The starting design is a nanobody of 118 residues, modelled against a bacterial cupin type-2 domain-containing protein.

Target sequence: MQNKFSLAAAQEALKQSGQEFTLLLEHGTLAVELYQPHETVKQTPHEQDEVYVIATGESKFFLSGETSQVRAGDFLFVPAAAEHRFLNFSPDFSTWVLFYGPKGGENGIVKKVAIP

Starting nanobody: EVQLQASGGGLVQPGGSLRLSCAASGIKLGNAIISWYRQAPGKQREVVATITVLGSTDYQDSVEGRFTISRDMAKNTVYLQMNSLKPEDTAVYFCNAKLSVLMGLEYWGQGTQVTVSS

In silico complex, binder last:
């Protein structure tokens, strides 16, 4: 079973598919894609919680009425059903996206550590 | 228009073999995670074999070593070779192609019946 999905391999898969996205892993509720948008698209809110891990480049990121600047290395949590989209992304922008958990997202309070 | 056509089912004795085919049009199967599912009467549909975009394969424990998923990119077709068939393998088999969760792109073929009985 392949357990390593290098960025280079995922980018090659995108190139071969000719698409903005490539689904690389699905296991139970977990799905992992590499996403390289070509144009700004308003994302339809998703049924599951999702995580973006920015792989290359930079972008603005809209989440539920707030916009922030994101760049390679940043981790973004998007709760289920939240409206979100990437805006003004750099030509080399790409991001891992991970979907996990039940429809409607995990129950309970989001526990997060404040980062100074 | 995307279409998946599953075929190759039939009646076979225990210990026998069948080869299912899933031919696609409207998408390239190399761009999708392709899975074979099966559903026995009164049971939930369950995944039995998967092949990823990069060619990695995985199997349900009950069929591992007996079933083999493969693909022919020139024919845009995915196969399920089923060996050492058992009565519990009796089900309708479906192929599924998932291109993206992010964009909601998933396609199902019509089923093909596999019956294993003496």
């Amino acid at each position: 079973m392949q357990n390593k999905f290098s960025l280079a391999a995922a980018q090659e898969a995108l190139k071969q598919s000719g698409q903005e996205f490539t689904l690389l892993l699905e296991h139970g509720t977990l799905a992992v894609e590499l996403y390289q948008p070509h144009e700004t698209v308003k994302q339809t809110p998703h049924e599951q919680d999702e995580v973006y891990v920015i792989a290359t480049g930079e972008s603005k990121f809209f989440l539920s009425g707030e916009t922030s600047q994101v760049r390679a290395g940043d981790f973004l949590f998007v709760p289920a059903a939240a409206e979100h989209r990437f805006l003004n992304f750099s030509p080399d922008f790409s991001t891992w996206v991970l979907f996990y958990g039940p429809k409607g997202g995990e129950n309970g309070i989001v526990k997060k550590v404040a980062i100074p | 228009e995307v279409q998946l056509q599953a075929s190759g089912g039939g009646l076979v004795q225990p210990g026998g073999s069948l080869r299912l085919s899933c031919a696609a049009s409207g998408i390239k199967l190399g761009n999708a995670i392709i899975s074979w599912y099966r559903q026995a009467p009164g049971k939930q549909r369950e995944v039995v074999a998967t092949i990823t975009v990069l060619g990695s394969t995985d199997y349900q424990d009950s069929v591992e070593g007996r079933f083999t998923i493969s693909r022919d990119m020139a024919k845009n077709t995915v196969y399920l070779q089923m060996n050492s068939l058992k009565p519990e393998d009796t089900a309708v088999y479906f192929c599924n192609a998932k291109l993206s969760v992010l964009m909601g792109l998933e396609y199902w073929g019509q089923g093909t019946q596999v019956t294993v009985s003496s």

Residues are numbered sequentially along each chain, not by an antibody scheme. All structures and effects on binding described here come from prediction, and none from a laboratory measurement.

The nanobody makes most of its contacts through CDR3, which lies against the target's strands. Binder K98 forms a salt bridge with target E26. Binder S100, V101 and L102 hydrogen bond to target E33, the latter two through their backbones, and L102 also bonds to target H46. Around them, CDR3 side chains meet target F21, L23, A31, Y35 and F99. CDR1 reaches target S17, L23 and L25, while CDR2 touches target Q2 and L24.

Edits always refer to the binder. Each variant is built on and compared with the template, the best design so far.

The first variant is S100->D/L102->Y. In CDR3, S100 rests on target F21 and bonds to E33, while L102 lies against target Y35 and F99. The result is a large predicted loss, with no reliable placement of the nanobody. Aspartate may repel target E33, and tyrosine may be too bulky, but their effects cannot be separated.

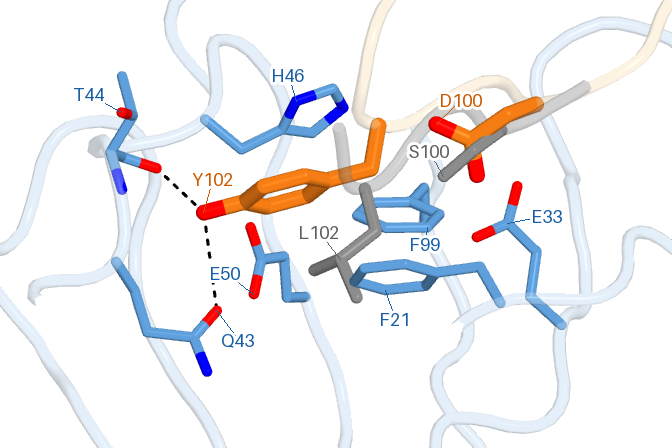
S100->D/L102->Y near target F21, E33, H46 and F99, with old side chains gray, new ones orange and target residues blue. In every panel, a dashed line is a polar contact in that particular model; the text follows the consensus of the predictions, so the two can differ.

S100->V/V101->F changes the same serine and its neighbour, a valine nestled among target L23, A31 and F99. Predicted affinity falls sharply, and the pose is again uncertain. Valine has no hydroxyl to offer target E33, and a phenyl ring may overfill the space at 101.

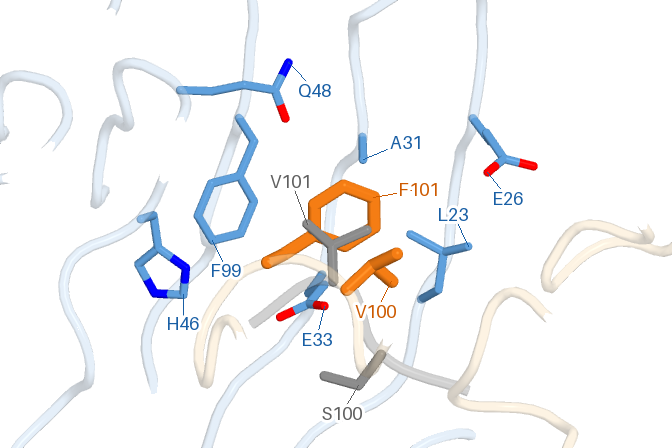
S100->V/V101->F with target L23, A31, E33 and F99.

I33->L/L102->I swaps two side chains for their isomers. I33, in CDR1, touches target L23 and L25, and L102 touches target Y35 and F99. This gives a predicted loss. Both positions keep their partners and I102 adds packing against target E33, but binder M103 loses target Y35. Branching close to the backbone at 102 may shift the loop.

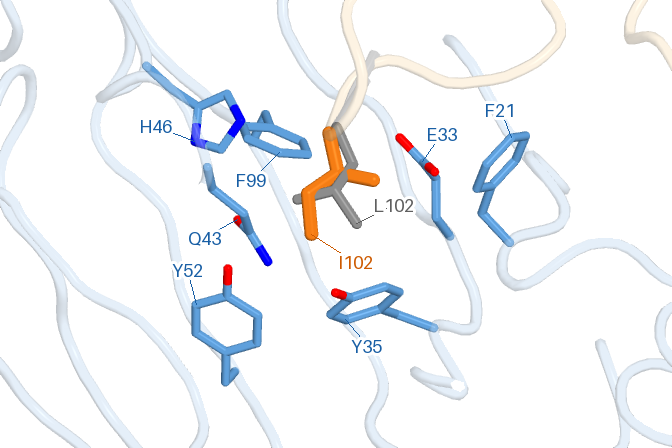
L102->I among target E33, Y35, H46 and F99.

In L99->A/L105->M, the first CDR3 leucine only grazes target Q19, F21 and L23, and the second rests on F21. Predicted affinity is essentially unchanged, so the template stays. A99 remains peripheral and M105 still meets target F21, suggesting some latitude at both positions.

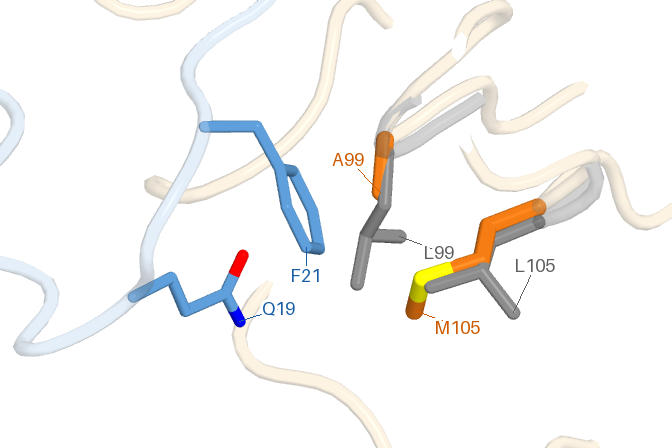
L99->A/L105->M beside target Q19 and F21.

S100->G, made alone, removes the side chain that touches target F21 and bonds to E33. The predicted loss is large, and no dependable pose emerges. Either the missing hydroxyl or glycine's extra flexibility could be responsible.

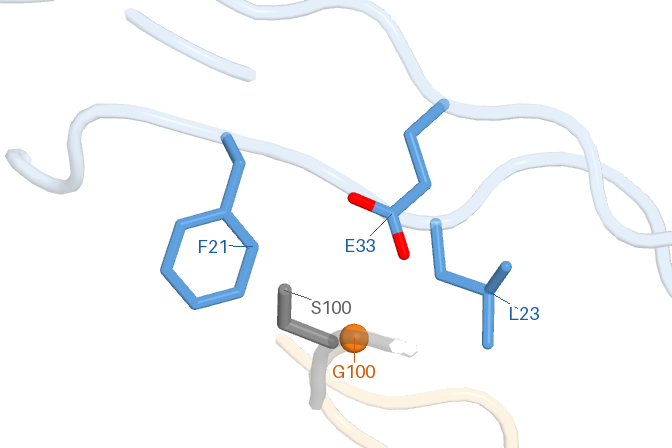
S100->G with target F21, L23 and E33.

S100->A takes only the hydroxyl from that serine, the group able to bond to target E33. Predicted affinity again drops steeply, with no settled pose. Since alanine does not loosen the backbone as glycine does, the hydrogen bond is the likelier explanation.

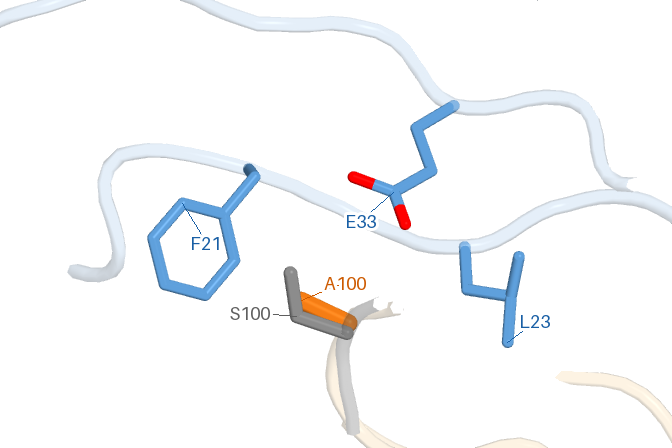
S100->A near target F21, L23 and E33.

S100->E/L102->V puts an acid in place of the serine bonded to target E33 and shortens the leucine on target Y35 and F99. A large predicted loss follows, and the nanobody cannot be placed with confidence. Losing the hydroxyl may be enough, with charge repulsion a possible further cost.

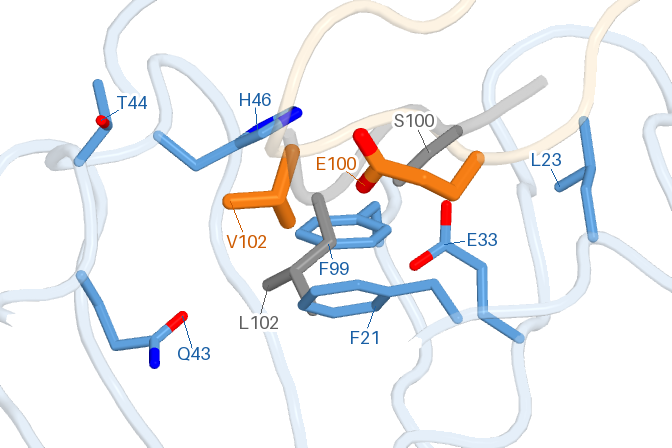
S100->E/L102->V around target F21, E33, H46 and F99.

D58->N/M103->F pairs a CDR2 residue that has no lasting target contact with the CDR3 methionine lying on target F21 and Y35. Predicted affinity rises, and this variant becomes the template. N58 stays off the target, while F103 keeps both aromatic partners. A rigid ring plausibly fits them better than a flexible chain, although removing the charge at 58 may also contribute.

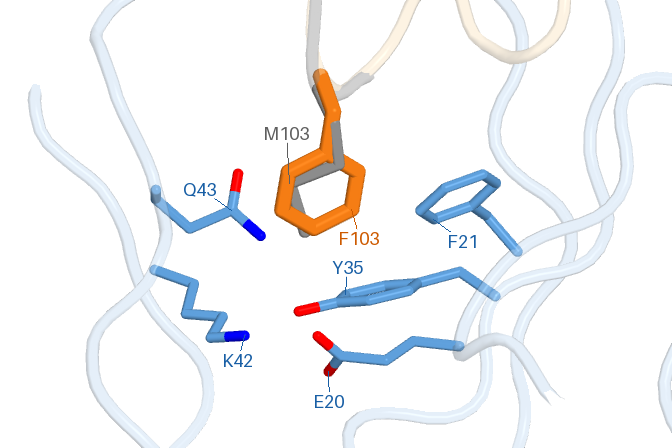
M103->F with target F21, Y35 and Q43.

I33->L/I34->T alters adjacent CDR1 residues. In this template I33 touches target L23, L24 and L25, and I34 has no stable contact. The pair brings a predicted gain, and both edits are carried forward. L33 trades target L24 for E26, while T34 remains out of contact and could act only indirectly. Leucine at 33 also appeared in the earlier loss with L102->I, so its effect depends on context or was outweighed there.

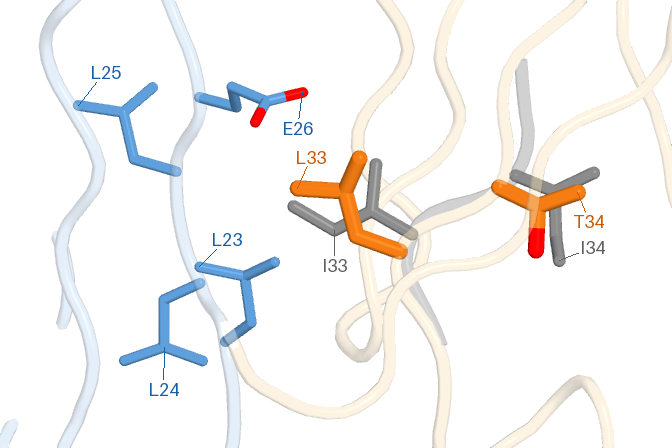
I33->L/I34->T beside target L23, L24, L25 and E26.

T52->I replaces a CDR2 threonine that just brushes target L24. Predicted affinity rises, and the edit joins the template. I52 now packs against Q2 and F5 near the target's N-terminus, and binder L54 picks up F5 too. The larger, nonpolar side chain appears to complete a small hydrophobic cluster.

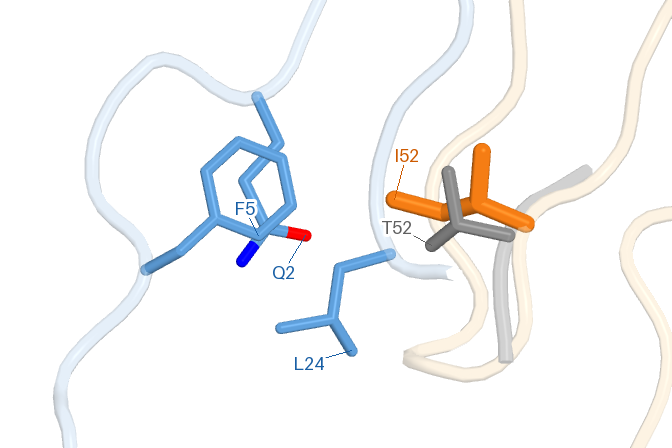
T52->I with target Q2, F5 and L24.

L33->D introduces a charge where leucine contacts target L23, L25 and E26. Here the predicted loss is large. D33 keeps only the contact with target L23 and sits close to the like charge of E26. Elsewhere, binder I52 loses target Q2 and binder L102 loses target Q43. Repulsion and poorer hydrophobic packing probably act together.

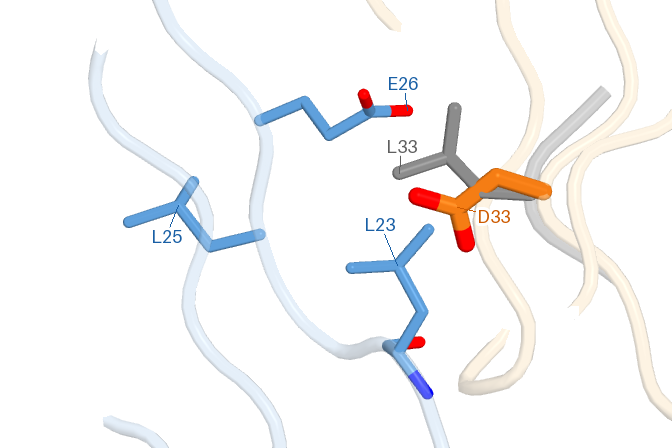
L33->D facing target L23, L25 and E26.

F103->I/L105->R changes two residues that share target F21, with F103 also reaching Y35. Predicted affinity falls a long way. I103 holds F21 but misses Y35, and R105 makes no sustained contact. Both edits uncover part of this aromatic patch, so either may contribute.

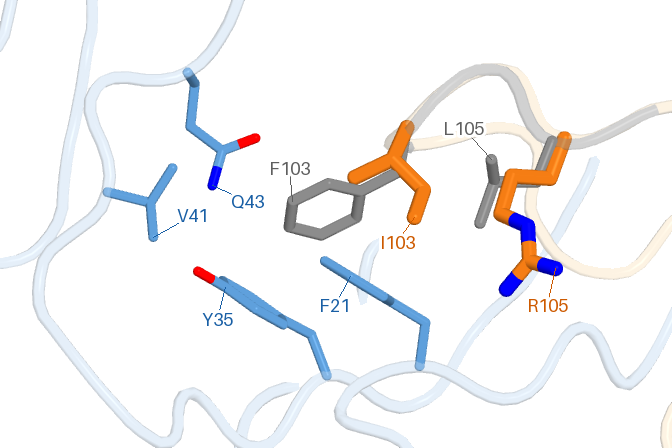
F103->I/L105->R near target F21 and Y35.

N31->Q/L105->K lengthens the CDR1 residue touching S17 in a target helix and charges the one resting on target F21. The variant shows a predicted loss. Yet both contacts survive, and Q31 adds a hydrogen bond to target Q19, so the contacts do not explain the result. Lysine may simply be a poorer partner for that ring than leucine or methionine.

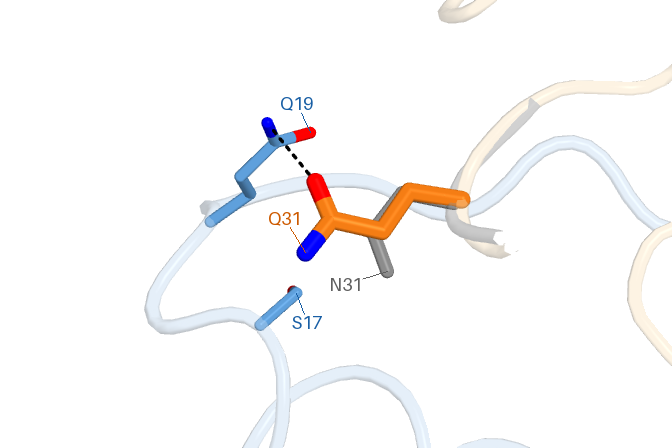
N31->Q with target S17 and Q19.

S56->T/L102->G edits the CDR2 serine on target Q2 and the leucine that, in this template, contacts target Y35, Q43 and F99. Predicted affinity falls heavily. T56 keeps its contact. G102 retains the backbone bonds to target E33 and H46 but loses all its packing, and binder L33, I52 and L54 each lose a partner. Backbone bonds alone seem insufficient at 102, although the threonine's share is untested.

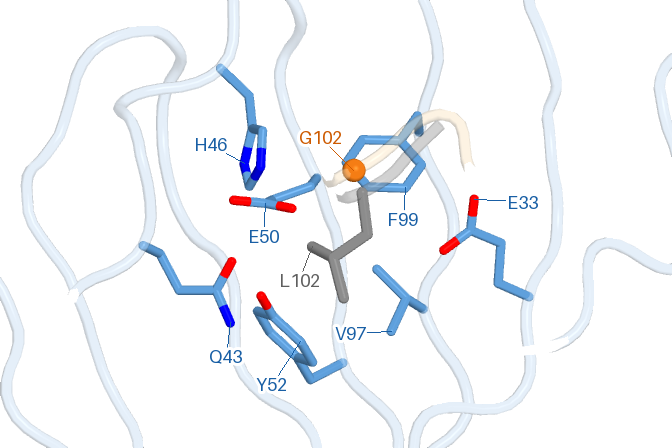
L102->G amid target E33, Q43, H46 and F99.

K98->W/F103->V replaces the lysine that lies on target L23 and pairs with E26, along with the ring on target F21 and Y35. The outcome is a large predicted loss. W98 still touches L23, but a hydrogen bond to E26 takes the place of the salt bridge. V103 fails to reach Y35, and binder L54 slips off target F5. The lost charge pair and the lost ring are both plausible causes.

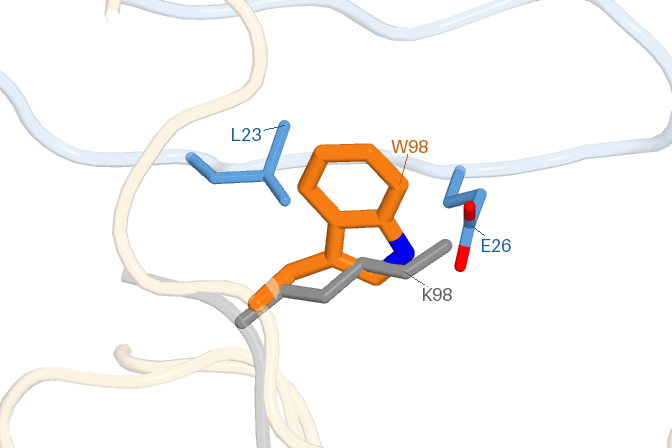
K98->W beside target L23 and E26.

L54->G strips the CDR2 side chain that contacts target F5 and L24. Predicted affinity falls. Glycine holds neither partner, which suggests that this hydrophobic contact is useful even away from CDR3.

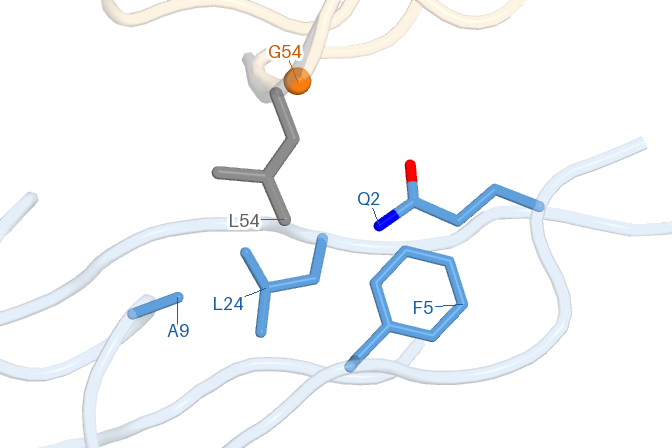
L54->G with target F5 and L24.

S100->N/F103->L tries another neutral polar group at the position bonded to target E33, and an aliphatic chain in place of the ring on target F21 and Y35. This produces a large predicted loss. Both new residues touch F21, but N100 makes no bond to E33 and L103 misses Y35. Binder L102 shifts onto target F21, giving up Y35 and its own bond to E33, and binder L54 loses target F5. Polarity alone appears inadequate at 100, though the edit at 103 clouds the comparison.

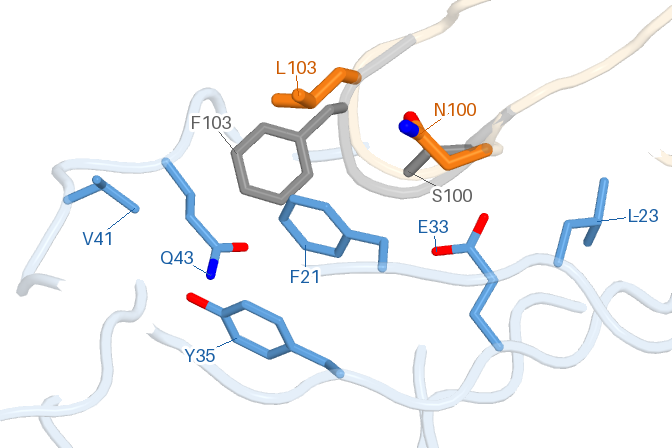
S100->N/F103->L with target F21, E33 and Y35.

V53->T adds a hydroxyl to a CDR2 residue in only light contact with target A13, T22 and L23. A predicted loss results. T53 grazes L23 alone. Such faint contacts explain little, but a polar group may be unwelcome in this fairly nonpolar spot.

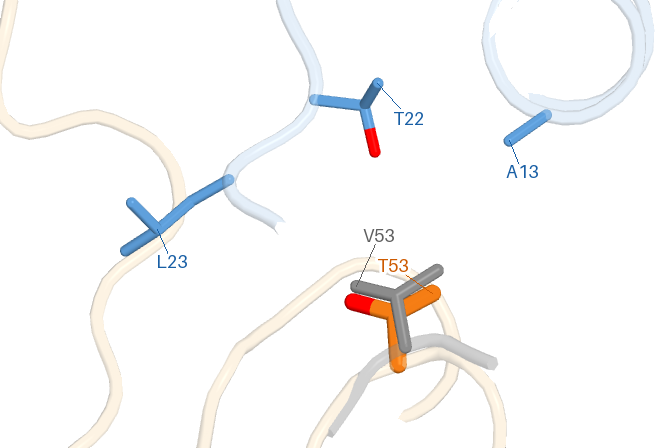
V53->T near target A13, T22 and L23.

L102->I/F103->L changes the two neighbours that share target Y35, with L102 also on target Q43 and F99, and F103 on target F21. Predicted affinity falls sharply. I102 keeps its backbone bonds, holds Q43 and F99, and gains packing on F21 and E33, while L103 touches only F21. Neither reaches Y35, and leaving that tyrosine uncovered is the likely cost.

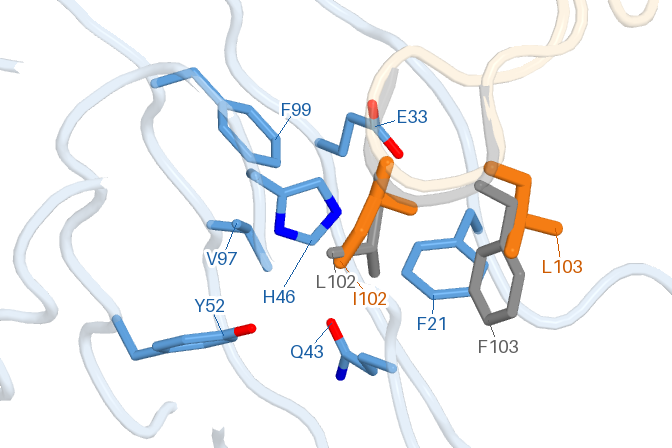
L102->I/F103->L among target F21, E33, Q43 and F99.

The best design overall is the template carrying I33->L/I34->T/T52->I/D58->N/M103->F. It shows a large predicted gain over the start, and its interface is modelled with confidence.

Final nanobody: EVQLQASGGGLVQPGGSLRLSCAASGIKLGNALTSWYRQAPGKQREVVATIIVLGSTNYQDSVEGRFTISRDMAKNTVYLQMNSLKPEDTAVYFCNAKLSVLFGLEYWGQGTQVTVSS

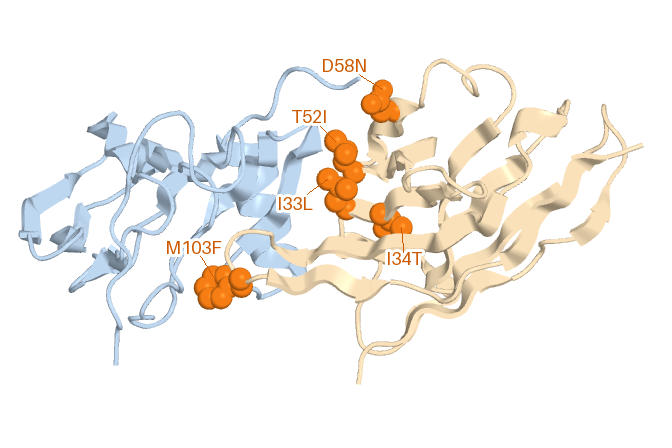
The final complex, with the target pale blue, the binder pale orange and side chains that differ from the start as orange spheres.

The predictions favor a binder that hydrogen bonds to target E33 and H46 and surrounds those bonds with well-fitted hydrophobic side chains. Serine at binder position 100 is the clearest requirement, since every variant replacing it brings a large predicted loss, even alanine alone. Leucine at 102 and phenylalanine at 103 together cover target F21, Y35 and F99. Valine at 101 and a lysine at 98 paired with target E26 are worth keeping, though neither is tested alone. Position 105 appears to suit leucine or methionine.

Outside CDR3, the predictions favor a hydrophobic residue at 33 for target L23 and L25, and isoleucine, valine and leucine at 52, 53 and 54, facing the surface around target F5 and L24. T34 and N58 come with predicted gains, but their own contributions are unknown. The changes to avoid are acids beside target E26 or E33, glycine in place of a packing leucine, and shorter or differently branched side chains at 102 and 103 that give up target Y35.